The target is an OmpA-like domain-containing protein from Acetobacter.

Target sequence: MRRLVSVATLCLLSACASNGTGPGRQYVVFFSEGSSVLDEASLSVVTEVAEKARHYSGRTVVVEGYARQDGDLSTESLLAIRRAKAVSQQLVADGVSPKRIRETTRPPSNAQGIVGSRRVEIELLAQ

Starting minibinder: GKEELKKIAEKILEKFDDPEENPSKIALDVFVLLEIIEKSNYLELQLEVIDKVEEKVKKRGVSKGAKLQFKKFLKEARKKAKEKLKQ

Here is the predicted structure of the unmutated complex.
Amino acid sequence: MRRLVSVATLCLLSACASNGTGPGRQYVVFFSEGSSVLDEASLSVVTEVAEKARHYSGRTVVVEGYARQDGDLSTESLLAIRRAKAVSQQLVADGVSPKRIRETTRPPSNAQGIVGSRRVEIELLAQ
Amino acid sequence: GKEELKKIAEKILEKFDDPEENPSKIALDVFVLLEIIEKSNYLELQLEVIDKVEEKVKKRGVSKGAKLQFKKFLKEARKKAKEKLKQ
Repeated sequence: MRRLVSVATLCLLSACASNGTGPGRQYVVFFSEGSSVLDEASLSVVTEVAEKARHYSGRTVVVEGYARQDGDLSTESLLAIRRAKAVSQQLVADGVSPKRIRETTRPPSNAQGIVGSRRVEIELLAQ
Repeated sequence: GKEELKKIAEKILEKFDDPEENPSKIALDVFVLLEIIEKSNYLELQLEVIDKVEEKVKKRGVSKGAKLQFKKFLKEARKKAKEKLKQ
């Protein structure tokens, strides 16, 4: 009986570990310096996320904008906001309900280096 | 040091073998690592790591968007490392 229950539990865990339910999924979109425009590469990533979000329609989509701590901090704070908005607007254009999107930003920071500071993080929250 | 950075690079490269790790998120780790290696002036190590990342991206078969992001930023990193080596 214990071995049969263990086998069944292992099978259920494997099924739960698929893309249906499970841990959150994270994506990163990178921007050019000083830019909030989605280029071919970043647009392709956002479109991929939108497809996942439509497939897993119950998940909240968190969009977090980032900017570098350099030069004019007011300009960099606006870049973080514009990047998050550009990604959110693209997700909506690709069919993700605005009600599912939680848009946020972080204060400008150099913790993730030059290229890393020019990003948006997108998370499909765990169910 | 250099040896510690090599160990970190190996851990990041191993993430490409895990199907649960999203390549666009791995890209963030890679770009941070390459910047640290460059600032430490280990330029030959940087070129080695770039080569290994490109190999992992090819083997893994990442999405179009992730592939384009790696291509763009690895090309920039390689160019910068080669320019510094000429100095």

All structures and binding outcomes here are computed predictions, not measurements.

## Variant 1

How does E35→I fare against the target compared with the template, our best binder so far?

Prediction: Far worse, so the starting design remains the template.

In binder helix 2, E35 rests against target G113 and I114 and hydrogen-bonds to the I114 backbone. Isoleucine's side chain cannot make that bond, which may explain why no reliable binding arrangement emerges.

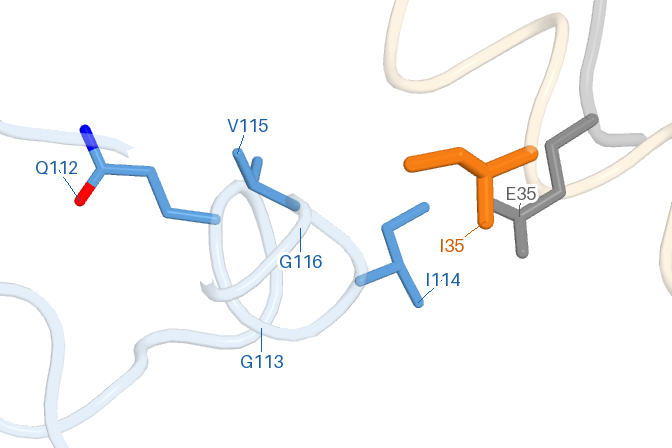
E35→I near target Q112 to G116, with the old side chain gray, the new one orange and the target blue. Only one of the repeated predictions is pictured each time, with dashes for its possible hydrogen bonds; only those that persist from model to model count as bonds in the text.

## Variant 2

If we make K25→D, A27→F and E35→L, do we lose affinity?

Prediction: Yes, affinity falls sharply.

These helix 2 positions originally meet target Q26, F30 and the G113–I114 pair, respectively. The variant has no dependable placement. Crowding by phenylalanine or losing glutamate's hydrogen bond could contribute.

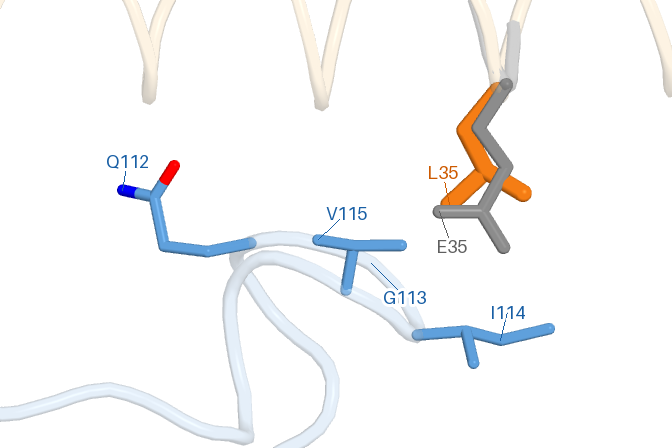
E35→L overlaid on the template's pose, near target Q112 to V115.

## Variant 3

Would F31→H likely compromise the binder's hold on the target?

Prediction: Yes, probably severely.

Histidine still touches target F30 and V115 from helix 2, but binder S24 and Q69 lose contacts. This hydrophobic patch seems to prefer phenylalanine to a smaller, more polar ring.

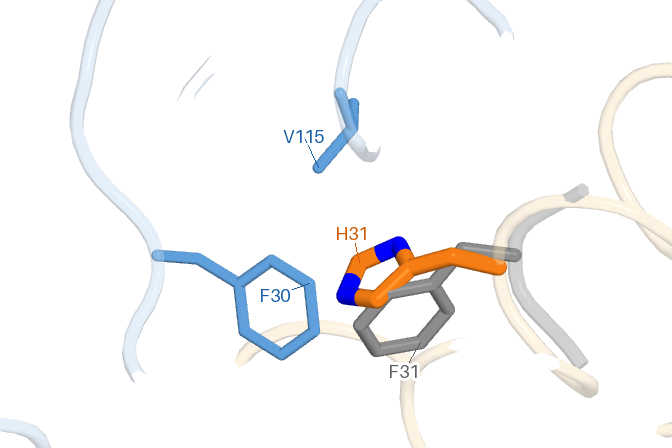
F31→H beside target F30 and V115.

## Variant 4

Do S24→N, K64→R and L68→Y reduce binding?

Prediction: Yes, greatly.

Position 24 trades its hydrogen bond to the target V28 backbone for contact with Y27. In helix 4, position 64 loses its salt bridge to target E40, and position 68 exchanges E40 for S44. The lost polar pairings may outweigh new ones nearby.

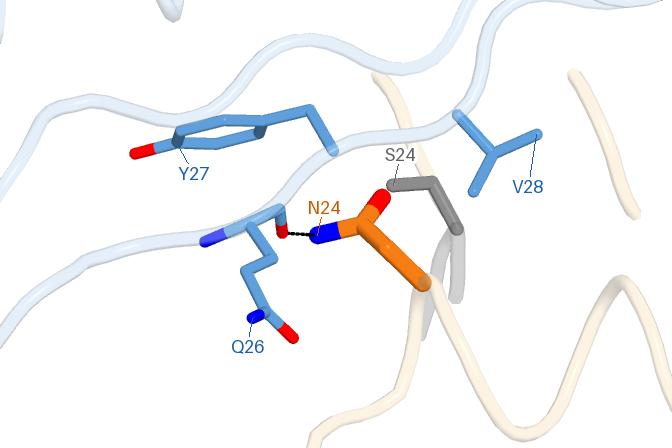
S24→N beside target Q26, Y27 and V28.

## Variant 5

How does K72→H with F73→L compare with the template?

Prediction: It fares worse.

In helix 4, histidine gives up lysine's hydrogen bond to target S32 and salt bridge to D39. Leucine still meets target F30 and V115, but binder F31 loses both, so either substitution could be responsible.

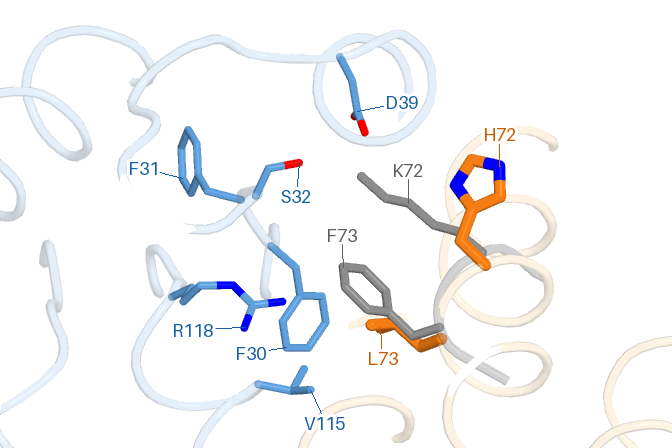
K72→H and F73→L near target F30, S32, D39 and V115.

## Variant 6

If we make Q69→M, do we lose affinity?

Prediction: No, we gain it, and this variant becomes the template.

From helix 4, glutamine hydrogen-bonds to the target backbone at V28 and F30 and touches F30, A41 and V45. Methionine keeps only the F30 packing, while the binder's G65 backbone gains a bond to target S44. Despite contacts lost here and elsewhere, a less polar side chain may suit these hydrophobic surroundings.

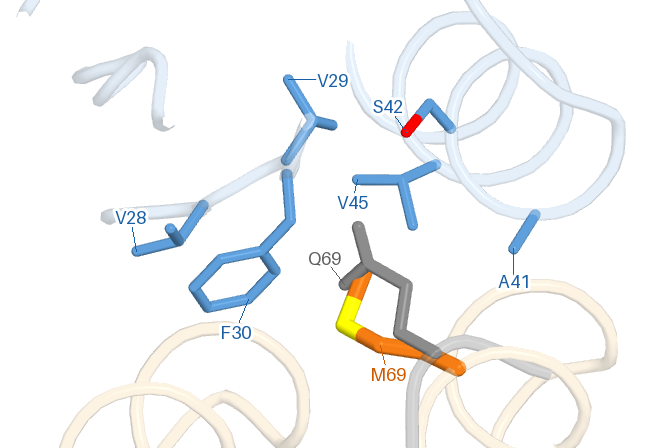
Q69→M among target V28, F30, A41 and V45.

## Variant 7

Would A27→K, L28→M and F31→Y loosen the binder's hold?

Prediction: Yes, probably by a lot.

All three template residues border target F30, with binder L28 also reaching target V28 and R119. The variant cannot be placed with confidence. Adding a charge and a hydroxyl around an aromatic patch may be costly.

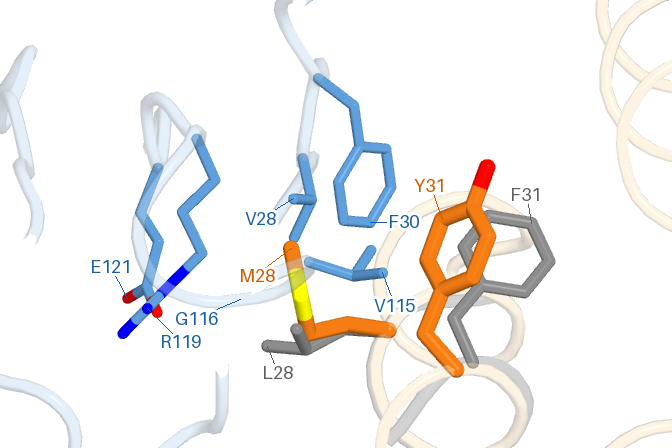
L28→M and F31→Y overlaid on the template's pose, near target V28, F30, V115 and R119.

## Variant 8

Do S24→T, F31→A and F73→N reduce binding?

Prediction: Yes, they reduce it.

Threonine keeps the bond to target V28 and adds contact with V45. However, alanine no longer reaches target F30, and asparagine only grazes F30 and V115. Removing both rings plausibly outweighs the added packing.

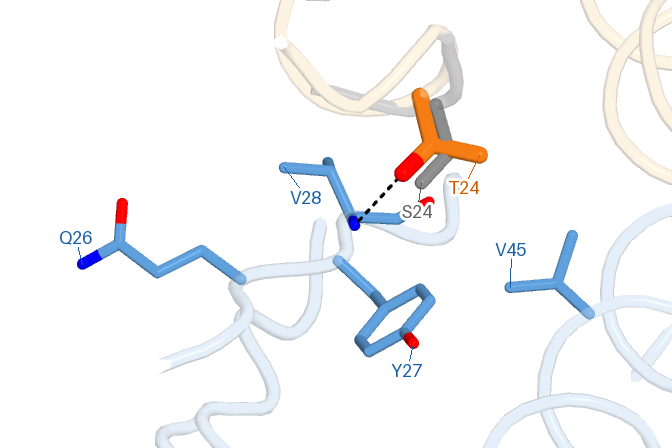
S24→T near target Y27, V28 and V45.

## Variant 9

How do E20→P, S24→E and E35→D fare together?

Prediction: Far worse, with no trustworthy bound structure.

Binder loop residue E20 only brushes target P23, but S24 and E35 both hydrogen-bond to the target's backbone. Such bonds depend on reach, so lengthening one side chain and shortening the other could break them.

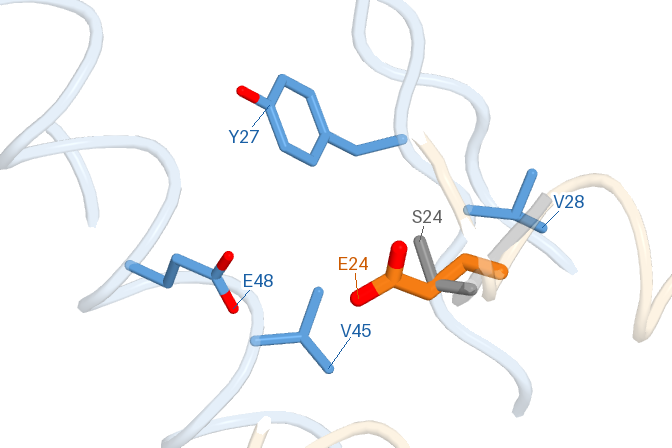
S24→E near target Y27, V28, V45 and E48.

## Variant 10

If we make E20→V and L28→P, do we lose affinity?

Prediction: Yes, it drops steeply.

Binder L28 lies against target V28, F30 and R119. Proline lacks both leucine's reach and a backbone NH, so it may distort helix 2, though the loop substitution could also matter. The variant's placement is uncertain.

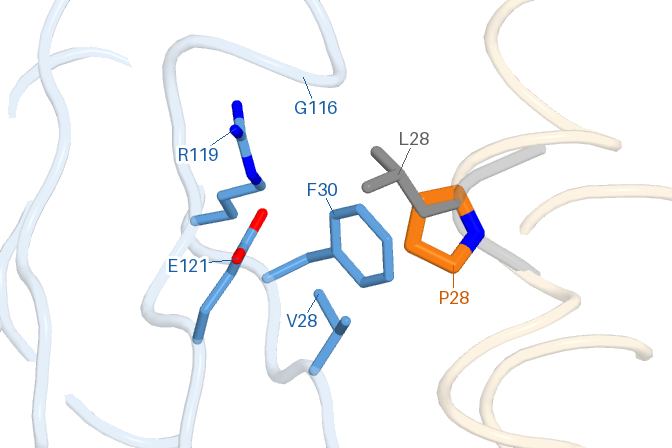
L28→P overlaid on the template's pose, near target V28, F30 and R119.

## Variant 11

Would S24→T and K25→R compromise the hold?

Prediction: Unlikely; it probably tightens, and both join the template.

Threonine preserves serine's bond to the target V28 backbone and, with an extra methyl group, also reaches V45. Arginine touches target Q26 and V28 more lightly than lysine, while binder E20 gains a backbone bond to target G24. The added packing may help, but neither substitution is tested alone.

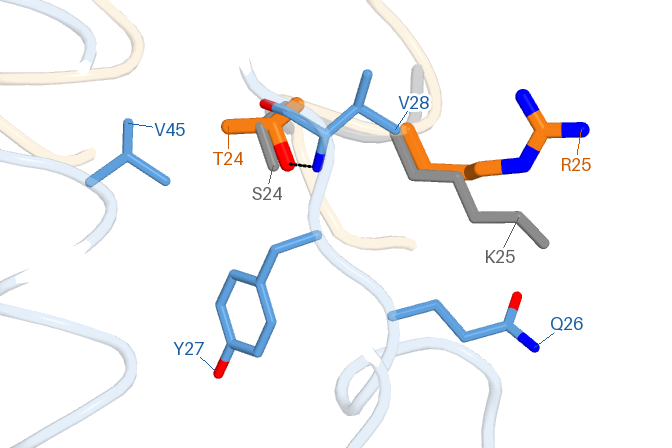
S24→T and K25→R near target Q26, V28 and V45.

## Variant 12

Do E35→R, K64→F and F73→V reduce binding?

Prediction: Yes, substantially.

Template E35 hydrogen-bonds to the target backbone at I114 and V115. Arginine, a donor rather than an acceptor, finds no lasting contact, a likely cost. Valine also loses target V115, while position 64 stays peripheral.

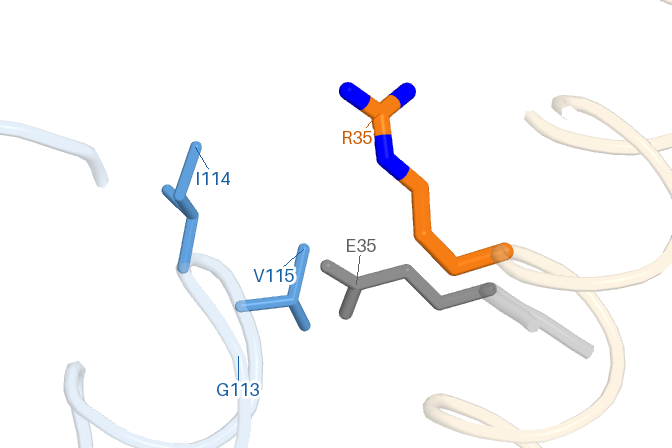
E35→R beside target G113, I114 and V115.

## Variant 13

How do F31→A, V32→R and G65→N fare against the template?

Prediction: Far worse, with no convincing fit.

The original residues meet target F30 and V115, Q112, and S44, respectively. Alanine removes a ring, while arginine and asparagine add bulk where space may be limited.

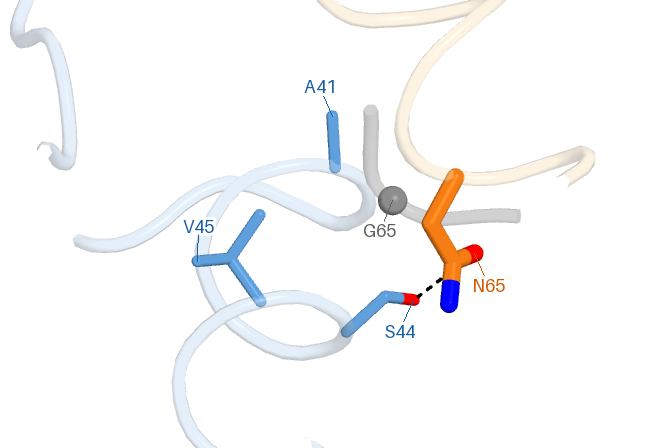
G65→N beside target A41, S44 and V45.

## Variant 14

If we make K39→I and F73→L, do we lose affinity?

Prediction: Yes, a great deal.

Position 39 in helix 2 loses a glancing contact with target I114, and position 73 switches from target V115 to F30. These small changes do not explain the size of the drop.

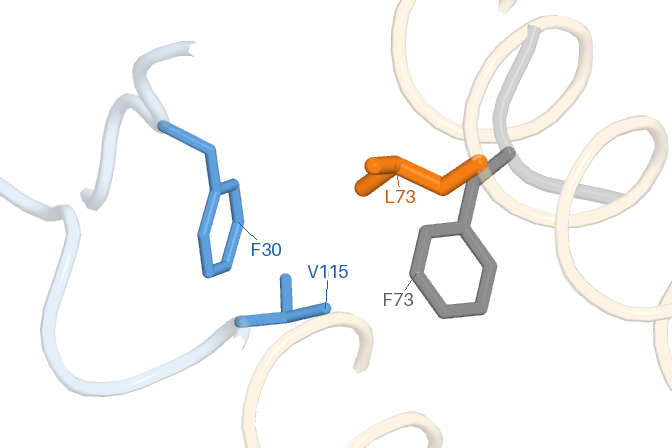
F73→L beside target F30 and V115.

## Variant 15

Would L28→Q, V32→A and E35→T weaken the hold?

Prediction: Yes, likely severely.

This face of helix 2 normally meets target F30, R119 and Q112 to V115, but the variant has no clear placement. Glutamine brings polarity to a packing site, and alanine and threonine may fall short of their partners.

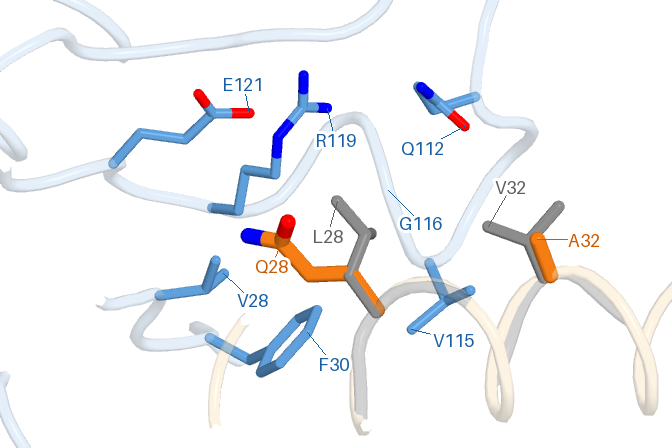
L28→Q and V32→A overlaid on the template's pose, near target F30, Q112 and R119.

## Variant 16

Do T24→L and F73→T reduce binding?

Prediction: Yes, sharply, leaving no reliable complex.

Leucine has no hydroxyl to offer the target V28 backbone, and threonine offers target V115 less surface than phenylalanine. Either loss could contribute.

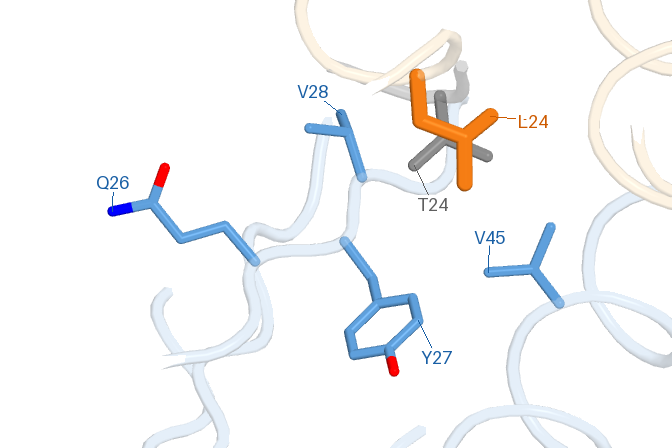
T24→L near target Y27, V28 and V45.

## Variant 17

How does the combination of K52→E, M69→Y and F73→N fare?

Prediction: It fares better, and all three enter the template.

Where methionine meets only target F30, tyrosine nestles among V29, F30, A41 and V45 and hydrogen-bonds to S42 and the F30 backbone. Position 52 in helix 3 has no stable target contact before or after, and N73 merely skims target V115. Tyrosine's mix of packing and polarity is a plausible explanation, though its effect is not isolated.

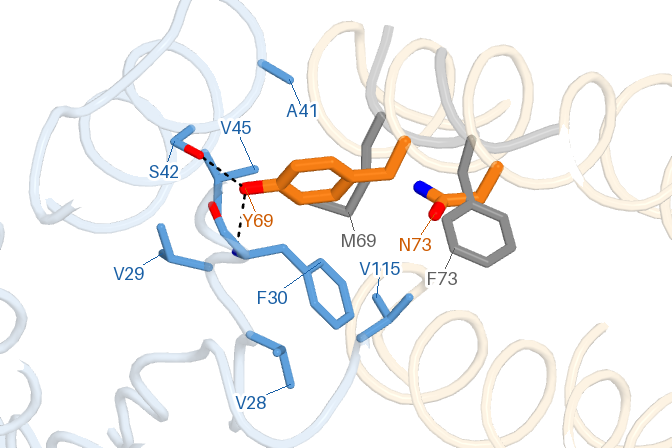
M69→Y and F73→N near target F30, A41, S42, V45 and V115.

## Variant 18

If we make I37→L and Y69→Q, do we lose affinity?

Prediction: Yes, it falls steeply.

Glutamine bonds to the target backbone at V28 and F30 but loses V29, A41 and S42, and the binder shifts. This fits a preference for a larger nonpolar surface, although position 37, which lacks a lasting target contact, could act through helix 2.

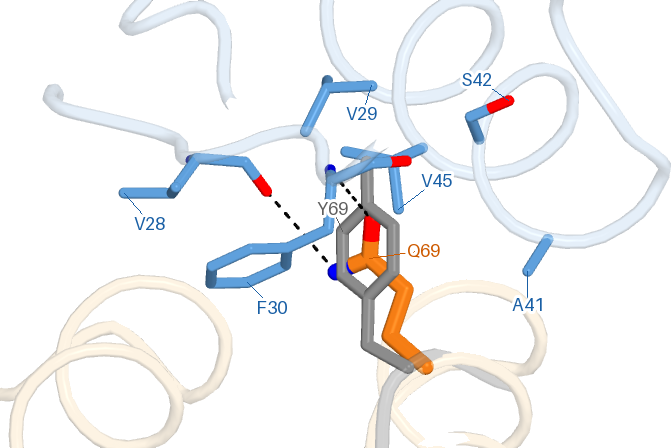
Y69→Q near target V29, F30, A41 and S42, with the template overlaid on the new pose.

## Variant 19

Would F31→Q, K64→L and L68→R compromise the hold?

Prediction: Yes, probably drastically.

These remove the ring against target F30 and V115, the salt bridge to E40, and the leucine against E40 and A41. With no credible bound arrangement, we cannot tell which matters most.

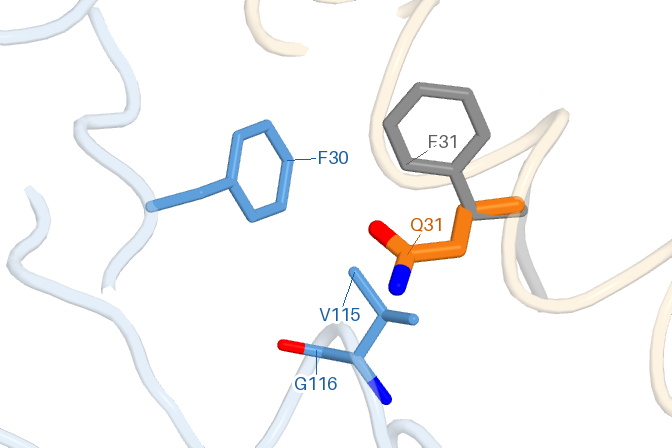
F31→Q overlaid on the template's pose, near target F30, V115 and G116.

## What the target wants

The best design is variant 17, which carries S24→T, K25→R, K52→E, Q69→Y and F73→N and is predicted to bind far better than the start.

Final sequence: GKEELKKIAEKILEKFDDPEENPTRIALDVFVLLEIIEKSNYLELQLEVIDEVEEKVKKRGVSKGAKLYFKKNLKEARKKAKEKLKQ

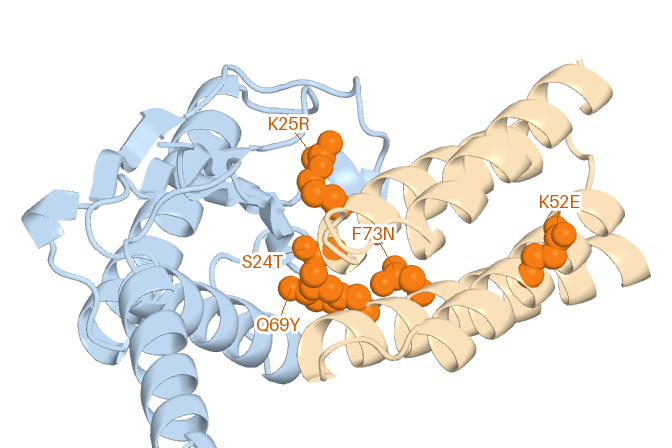
The final complex, with the target pale blue, the binder pale orange and the substituted side chains as orange spheres.

The predictions favor hydrophobic packing around target F30 and V115, flanked by hydrogen bonds to the target's backbone. On binder helix 2, that means a small hydroxyl-bearing residue at 24, nonpolar A27, L28, F31 and V32, and glutamate at 35. On helix 4, they favor tyrosine at 69, which both packs and hydrogen-bonds, with K64, G65 and L68 retained against target E40, S44 and A41. Binder position 73 need not be aromatic when Y69 is present.

They disfavor replacing binder E35, making F31 smaller or more polar, and putting longer side chains at 24 or proline at 28. Only E35→I, F31→H and Q69→M are tested alone, so the other preferences are more tentative.